# Side-chain replacements in a nanobody designed against Mini-ribonuclease 3

The target was Mini-ribonuclease 3 from Tissierellia bacterium.

Target sequence: METSLIDFGDLNSYSPLQLAYLGDAYYELLVRSVLLSRTRASMDELNRLAVRSVRASTQAAAVLYLKEQLSEEEWDYVRWGRNAKSKSSARHTSLRDYRYATGFECLVGALYVLGRTERAKEIVRKVFDYLEEKHGE

Starting nanobody, numbered sequentially along the chain: QVQLVESGGGLVQPGGSLRLSCAASGSGLRIRAMGWYRQAPGEQRESVASMRSDGTANYADSVKGRFTISRDNAKNTVALQMNSLKPEDTAVYYCHAQVFESDTFTQYWGQGTQVTVSS

Co-folded model of the target and the binder:
């Protein structure tokens, strides 16, 4: 009998863009989970809050704000994804924001592959704390 | 440029033990992970054990409880203690290091050492 549906290989067998691919979905799942656990907003409001939290400019600003709270290894994943060769950036997003958002997603994807789910949740919590501070509530 | 120097392979009877060692040499190394892969004839190379710089270890299911990885970050060395060896552990064992350099991860491999478990 197989022991698991999902059996990741070594982290080093994945490209930073593959990790960002996975991190995009995982981060959004965590964002939506936090929103549902904290608010009884309408679906329209939940969708707006989720979009704001996951857009590239938000991810870029958040990861730069959190830099000093990341370990050296975690920042290496951000740099790895940031510097990944990409064909294009979104037209309404600066190249810097796009690159740092990719770096953030690479970090989140790496944490998932490494099984560090509690650390990923902690990082998402820090992002929400940053966003609440930035927006003044 | 990183060089990995391995030692410790050999022939051992079933139930026996071996200890593999590997040292990484080079200047300014930011080694984020070190570990061991193995490859039996006709098989794909597979991960056996790895340890990240924060001490987190991962093992293949087939070796859990029998193999122990250890790492000395200051000396850039990794060792694999292999106990309760079985014939199916027979393979060439490769030291592996993941180094962060020039904003990317580069993988380095040793030349491999033969482990043979046979009576």
């Amino acid at each position: 009998m197989e022991t698991s549906l999902i059996d990741f290989g070594d982290l080093n067998s994945y490209s930073p863009l593959q990790l960002a691919y996975l991190g995009d979905a995982y981060y959004e799942l965590l964002v939506r989970s936090v929103l549902l656990s904290r608010t009884r907003a309408s679906m329209d409001e939940l969708n707006r809050l989720a979009v704001r939290s996951v857009r590239a400019s938000t991810q870029a600003a958040a990861v730069l704000y959190l830099k000093e709270q990341l370990s050296e290894e975690e920042w290496d994943y951000v740099r790895w994804g940031r510097n990944a060769k990409s064909k294009s950036s979104a037209r309404h997003t600066s190249l810097r924001d796009y690159r740092y958002a990719t770096g953030f997603e690479c970090l989140v994807g790496a944490l998932y592959v490494l099984g560090r789910t509690e650390r990923a949740k902690e990082i998402v919590r820090k992002v929400f704390d940053y966003l609440e501070e930035k927006h003044g509530e | 440029q990183v060089q990995l120097v391995e030692s410790g392979g050999g022939l051992v009877q079933p139930g026996g033990s071996l200890r593999l060692s590997c040292a990484a040499s080079g200047s300014g190394l930011r080694i984020r992970a070190m570990g061991w892969y193995r490859q039996a004839p006709g098989e794909q190379r597979e991960s056996v054990a790895s340890m990240r710089s924060d001490g987190t270890a991962n093992y293949a299911d087939s070796v859990k409880g029998r193999f122990t990885i250890s790492r000395d970050n200051a000396k850039n060395t990794v060792a694999l203690q292999m106990n309760s060896l079985k014939p199916e552990d027979t393979a060439v064992y490769y030291c592996h290091a993941q180094v962060f350099e020039s904003d990317t991860f580069t993988q380095y491999w040793g030349q491999g050492t033969q482990v043979t478990v046979s009576s």

All structures and binding outcomes below came from computational predictions of the interface, and none was measured.

## Round 1: F100H

F100H, in CDR3, came out far behind the starting design in the prediction. F100 had rested against target D76 and R79, whereas the histidine variant could not be placed reliably. The smaller, more polar ring may have covered these side chains less well.

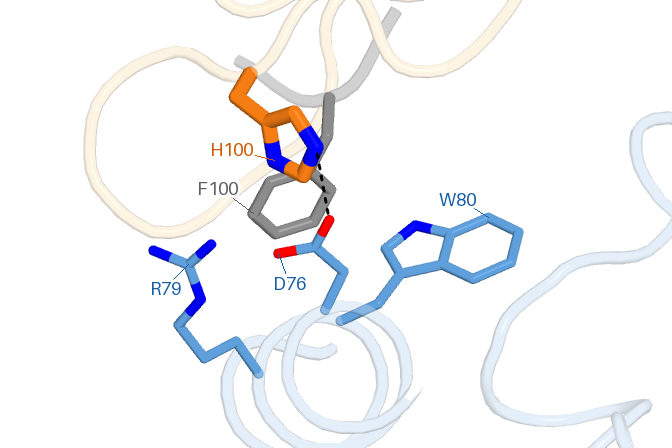
F100H beside target D76, R79 and W80, with the old side chain gray, the new one orange and target residues blue. Only one of the repeated predictions is pictured each time, with dashes for its possible hydrogen bonds; a bond that most other predictions lack is treated as absent in the text.

## Round 2: T104L+F105T

The CDR3 pair T104L+F105T was predicted to be very harmful. In the parent sequence, T104 hydrogen-bonded to target W80, and F105 lay against target Y77 and W80. No dependable binding geometry emerged, possibly because aromatic packing was lost, although the replacements were not tested separately.

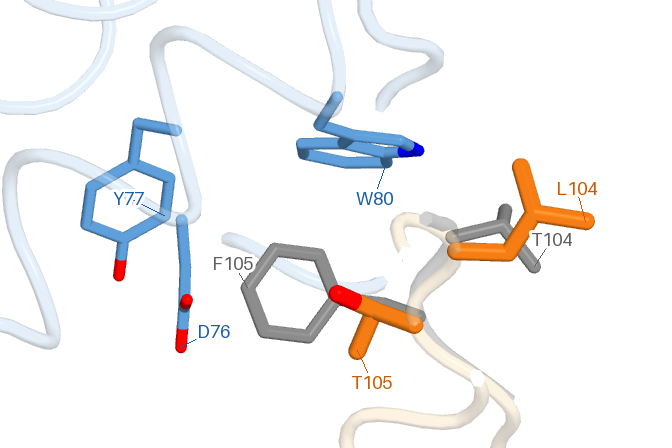
T104L+F105T laid onto the parent pose, with target D76, Y77 and W80.

## Round 3: S53W+F105I

S53W+F105I strongly underperformed in silico. The pair removed the CDR2 hydroxyl that bonded to target E73 and the CDR3 ring that met target Y77 and W80. The modelled complex was too uncertain to distinguish added bulk from lost contacts as the cause.

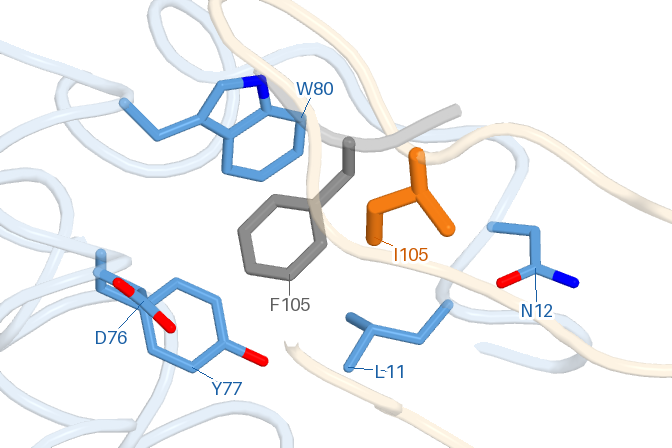
F105I near target N12, Y77 and W80.

## Round 4: R32H

R32H, in CDR1, came out far ahead in the prediction, and the variant became the parent sequence. R32 had formed salt bridges with target E72 and D76. H32 instead nestled against target E73, D76 and Y77, hydrogen-bonding to the latter two. Binder R30 gained packing and a backbone hydrogen bond at target E72, and binder Q98 bonded to target D10. A compact polar ring apparently suited this acidic helix better than a long, charged chain.

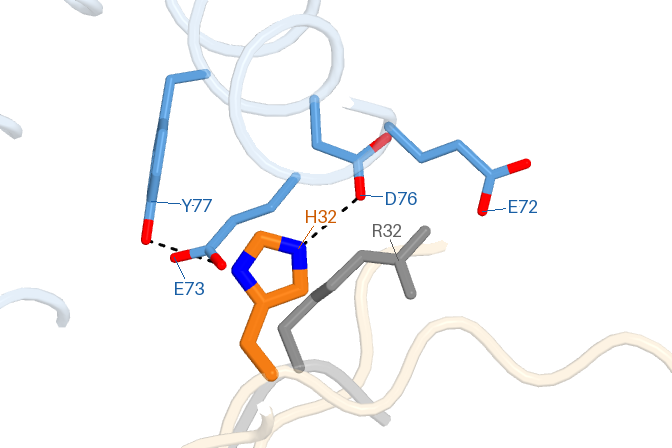
R32H with target E72, E73, D76 and Y77.

## Round 5: S53N+Q98F

S53N+Q98F was computed to be favorable and was carried forward. In CDR2, S53 had only grazed target E73, and N53 made no consistent contact. In CDR3, F98 gave up the glutamine's hydrogen bond to target D10 but stayed against target N12. Hydrogen bonds appeared from binder Y37 to N12 and from binder S47 and S50 to D10. The pair may have seated the neighboring nanobody surface better, but neither replacement could be credited alone.

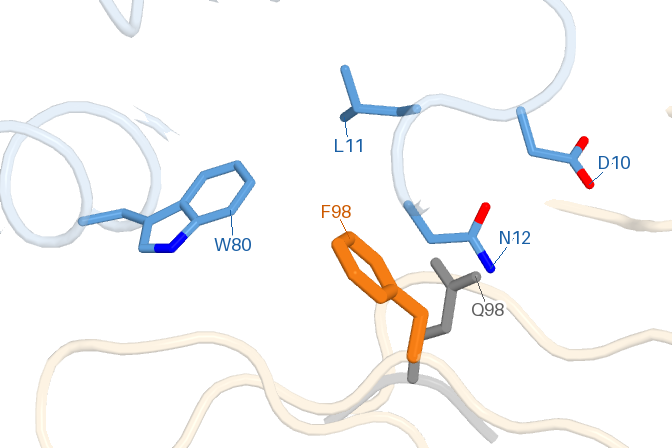
Q98F among target D10, L11, N12 and W80.

## Round 6: D103W

D103W, in CDR3, underperformed the parent sequence in silico. D103 had formed salt bridges with target R79 and R82, whereas tryptophan retained only the contact with target N83. Losing the negative charge beside these arginines probably outweighed any benefit of a larger surface.

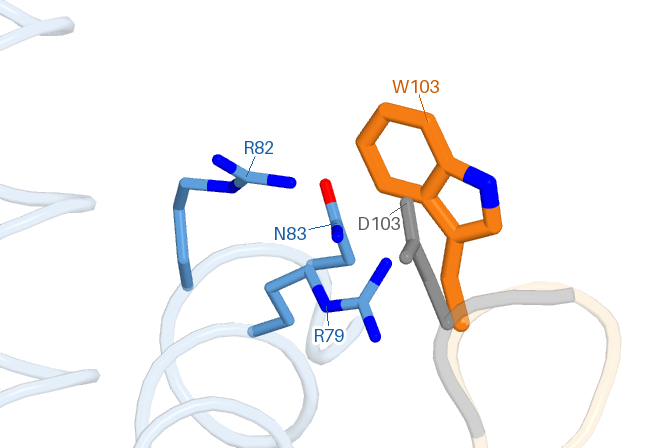
D103W facing target R79, R82 and N83.

## Round 7: T104Y+F105I

The prediction put T104Y+F105I far behind. T104 had by now only a glancing contact with target W80, while F105 still lay against target Y77 and W80. The variant had no trustworthy placement. As in rounds 2 and 3, F105 had been removed, which implicated its ring without isolating it.

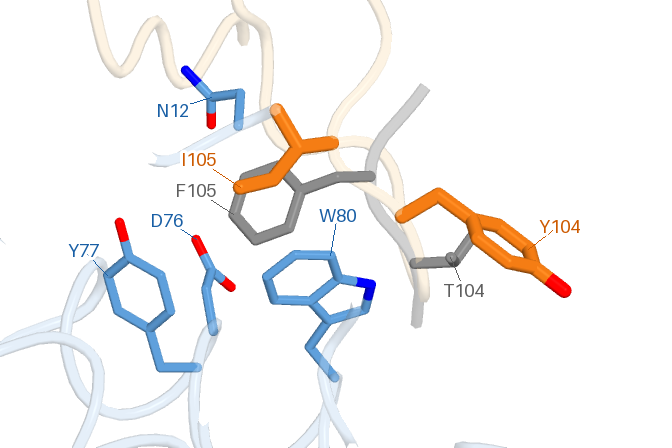
T104Y+F105I near target D76, Y77 and W80.

## Round 8: A33L+R52T

A33L+R52T outperformed the parent sequence in silico and succeeded it. In CDR1, leucine reached target D10 and N12, where alanine had made no lasting contact. In CDR2, threonine only brushed target L114 and R116, giving up the arginine's salt bridge to target E73 and hydrogen bond to target Y77, but also removing a positive charge near R116. Binder F98 now met target W80, and binder N58 bonded to D10. Added packing, reduced repulsion or both could account for the gain.

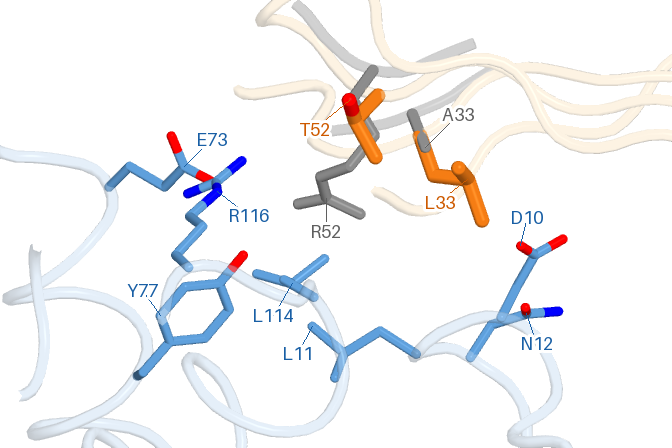
A33L+R52T with target D10, N12, E73, Y77, L114 and R116.

## Round 9: F100Q+Q107L

F100Q+Q107L, both in CDR3, was computed to be highly unfavorable. F100 had covered target D76, R79 and W80, and Q107 had hydrogen-bonded to the backbone and side chain of target N12. The variant could not be positioned with confidence. Glutamine lacks a ring and a leucine side chain cannot hydrogen-bond, so either loss may have mattered.

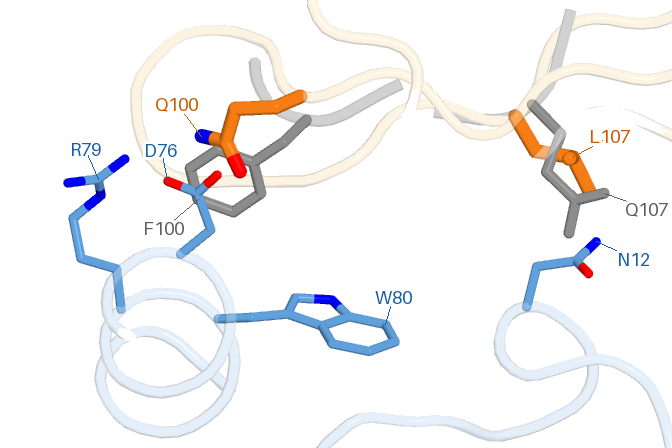
F100Q+Q107L beside target N12, D76, R79 and W80.

## Round 10: F100I+F105Y

With F100I+F105Y, the design fell far behind in the prediction. Both CDR3 phenylalanines had leaned on target W80, and no reliable complex was obtained without them. Keeping a ring at position 105 was thus insufficient here, though the isoleucine alone might have been responsible.

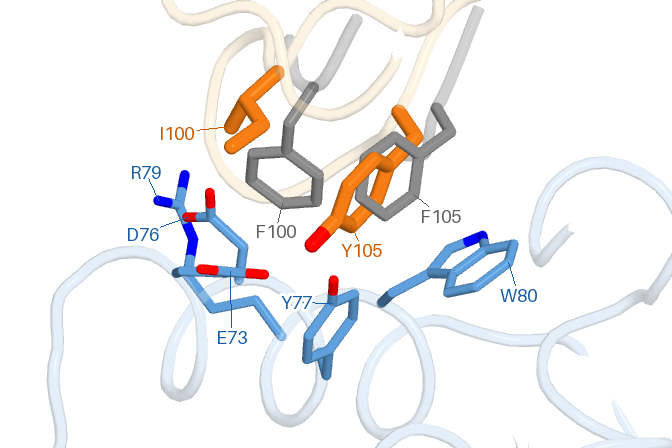
F100I+F105Y laid onto the parent pose, with target D76, Y77, R79 and W80.

## Round 11: R30K+D54Y

R30K+D54Y was predicted to be harmful. In CDR1, lysine kept the salt bridges to target E72 and D76, but lost the hydrogen bond to the E72 backbone and sat near the positive target R79. In CDR2, tyrosine traded a salt bridge with target R116 for packing and a hydrogen bond to target E73. Binder H32 also lost its bond to target Y77. The new contacts apparently did not repay these losses.

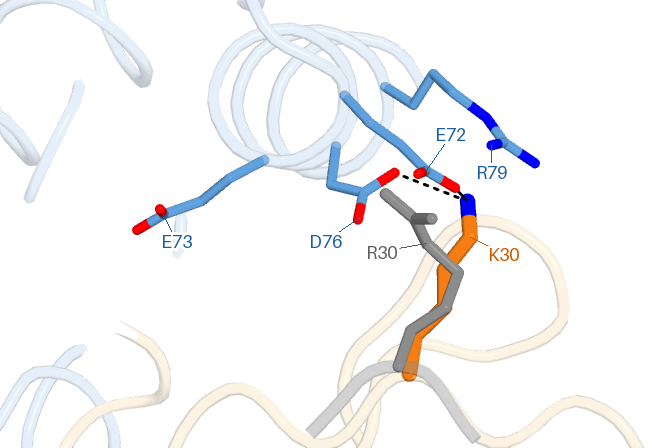
R30K with target E72, E73, D76 and R79.

## Round 12: N53S+D103E

N53S+D103E was predicted to be harmless, with no clear gain, and the parent sequence was retained. S53 hydrogen-bonded to target E73, while E103 preserved the salt bridges to target R79 and R82 and bonded to target N83. Together with round 6, this suggested that charge mattered more than exact length at position 103.

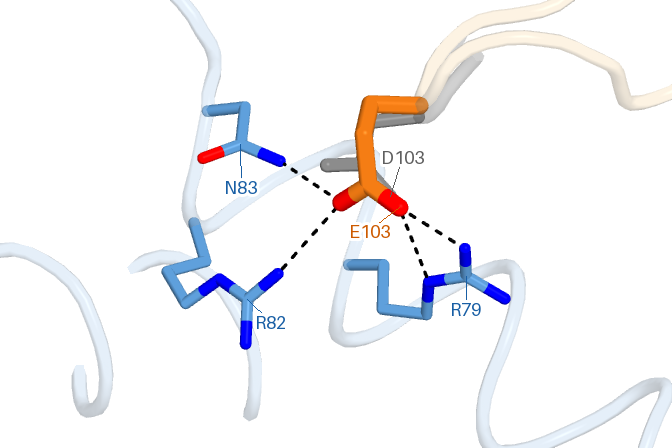
D103E facing target R79, R82 and N83.

## Round 13: N58L+F100Y

N58L+F100Y underperformed by a wide margin in silico. In CDR2, L58 touched target D10 without the asparagine's hydrogen bond. Y100 remained against target D76 and R79 but left target W80, and binder D103 lost its contacts with target R82 and N83. The added hydroxyl may have shifted CDR3, although N58L could also have contributed.

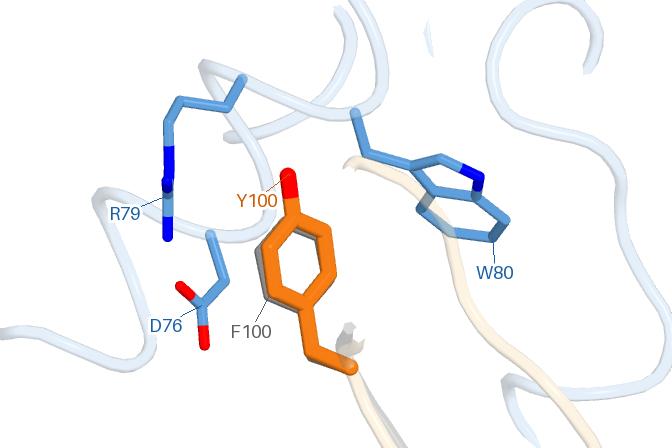
F100Y beside target D76, R79 and W80.

## Round 14: T52K+T104N

T52K+T104N came out about level in the prediction and was not adopted. Both threonines had made only marginal contacts. K52 lay against target L114 and N104 hydrogen-bonded to target W80, yet these additions brought no evident advantage, which the contacts did not explain.

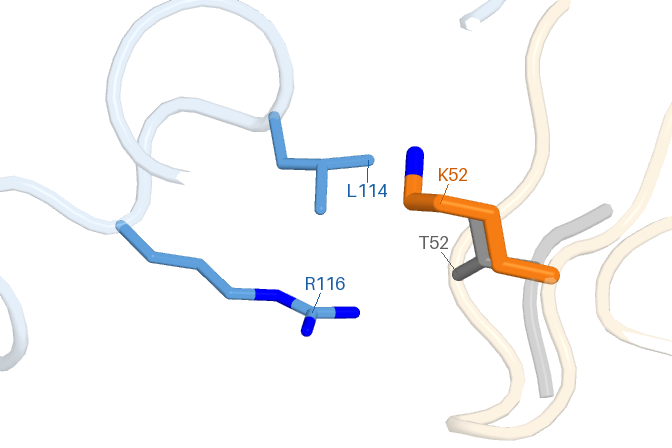
T52K near target L114 and R116.

## Round 15: L33Y+Q107L

L33Y+Q107L was computed to be strongly unfavorable. Y33 exchanged the leucine's packing against target D10 and N12 for hydrogen bonds to N12, while L107 touched N12 without bonding to it. Binder Y37 and H96 also lost their bonds to N12, as did binder N58 to D10. Disruption of this polar network was a plausible cause.

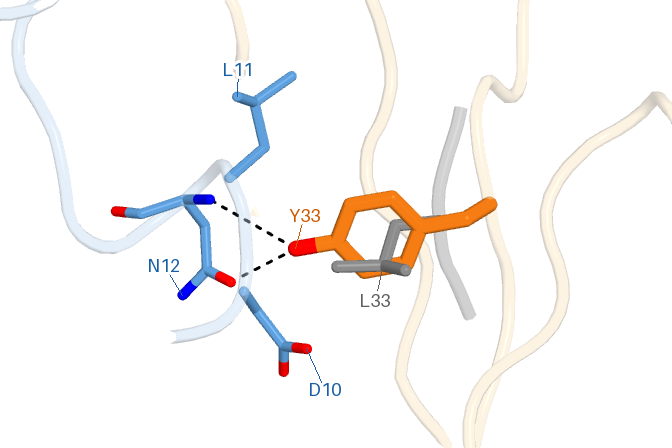
L33Y with target D10, L11 and N12.

## Final design and target preferences

The best design in the predictions was the parent sequence established in round 8. It carried R32H+A33L+R52T+S53N+Q98F, came out far ahead of the start and had a confidently modelled interface.

Final sequence: QVQLVESGGGLVQPGGSLRLSCAASGSGLRIHLMGWYRQAPGEQRESVASMTNDGTANYADSVKGRFTISRDNAKNTVALQMNSLKPEDTAVYYCHAFVFESDTFTQYWGQGTQVTVSS

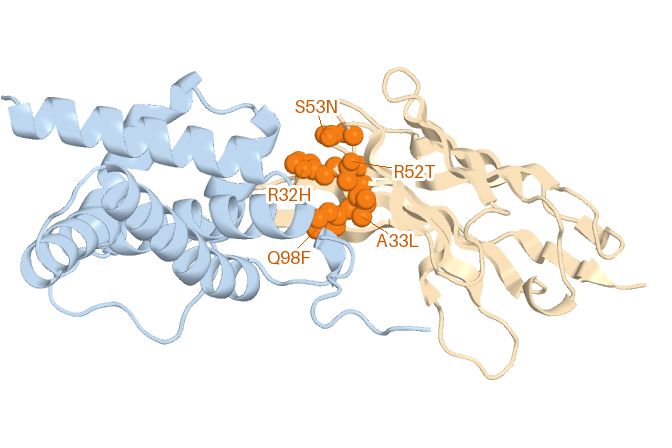
The final complex, with the target pale blue, the binder pale orange and side chains that differ from the start as orange spheres.

The predictions favored an aromatic core around target Y77 and W80, supplied by binder F98, F100 and F105. Beside it they favored a compact, hydrogen-bonding histidine at position 32, the only gain traced to a single replacement. Complementary charges bordered this core: binder R30 faced target E72 and D76, binder D54 faced target R116, and an acidic residue at binder position 103 faced target R79 and R82. Around target D10 and N12, the preferred arrangement combined packing from binder L33 with hydrogen bonds from binder Y37, S50, N58, H96 and Q107.

Binder positions 52, 53 and 104 tolerated some polar alternatives. In contrast, every variant that altered F100, F105 or Q107 fell far behind, although only F100H was tested alone. The predictions therefore argued against replacing those phenylalanines, even with other rings, and against exchanging salt bridges or hydrogen-bonding amides at positions 54, 58, 103 and 107 for hydrophobic bulk.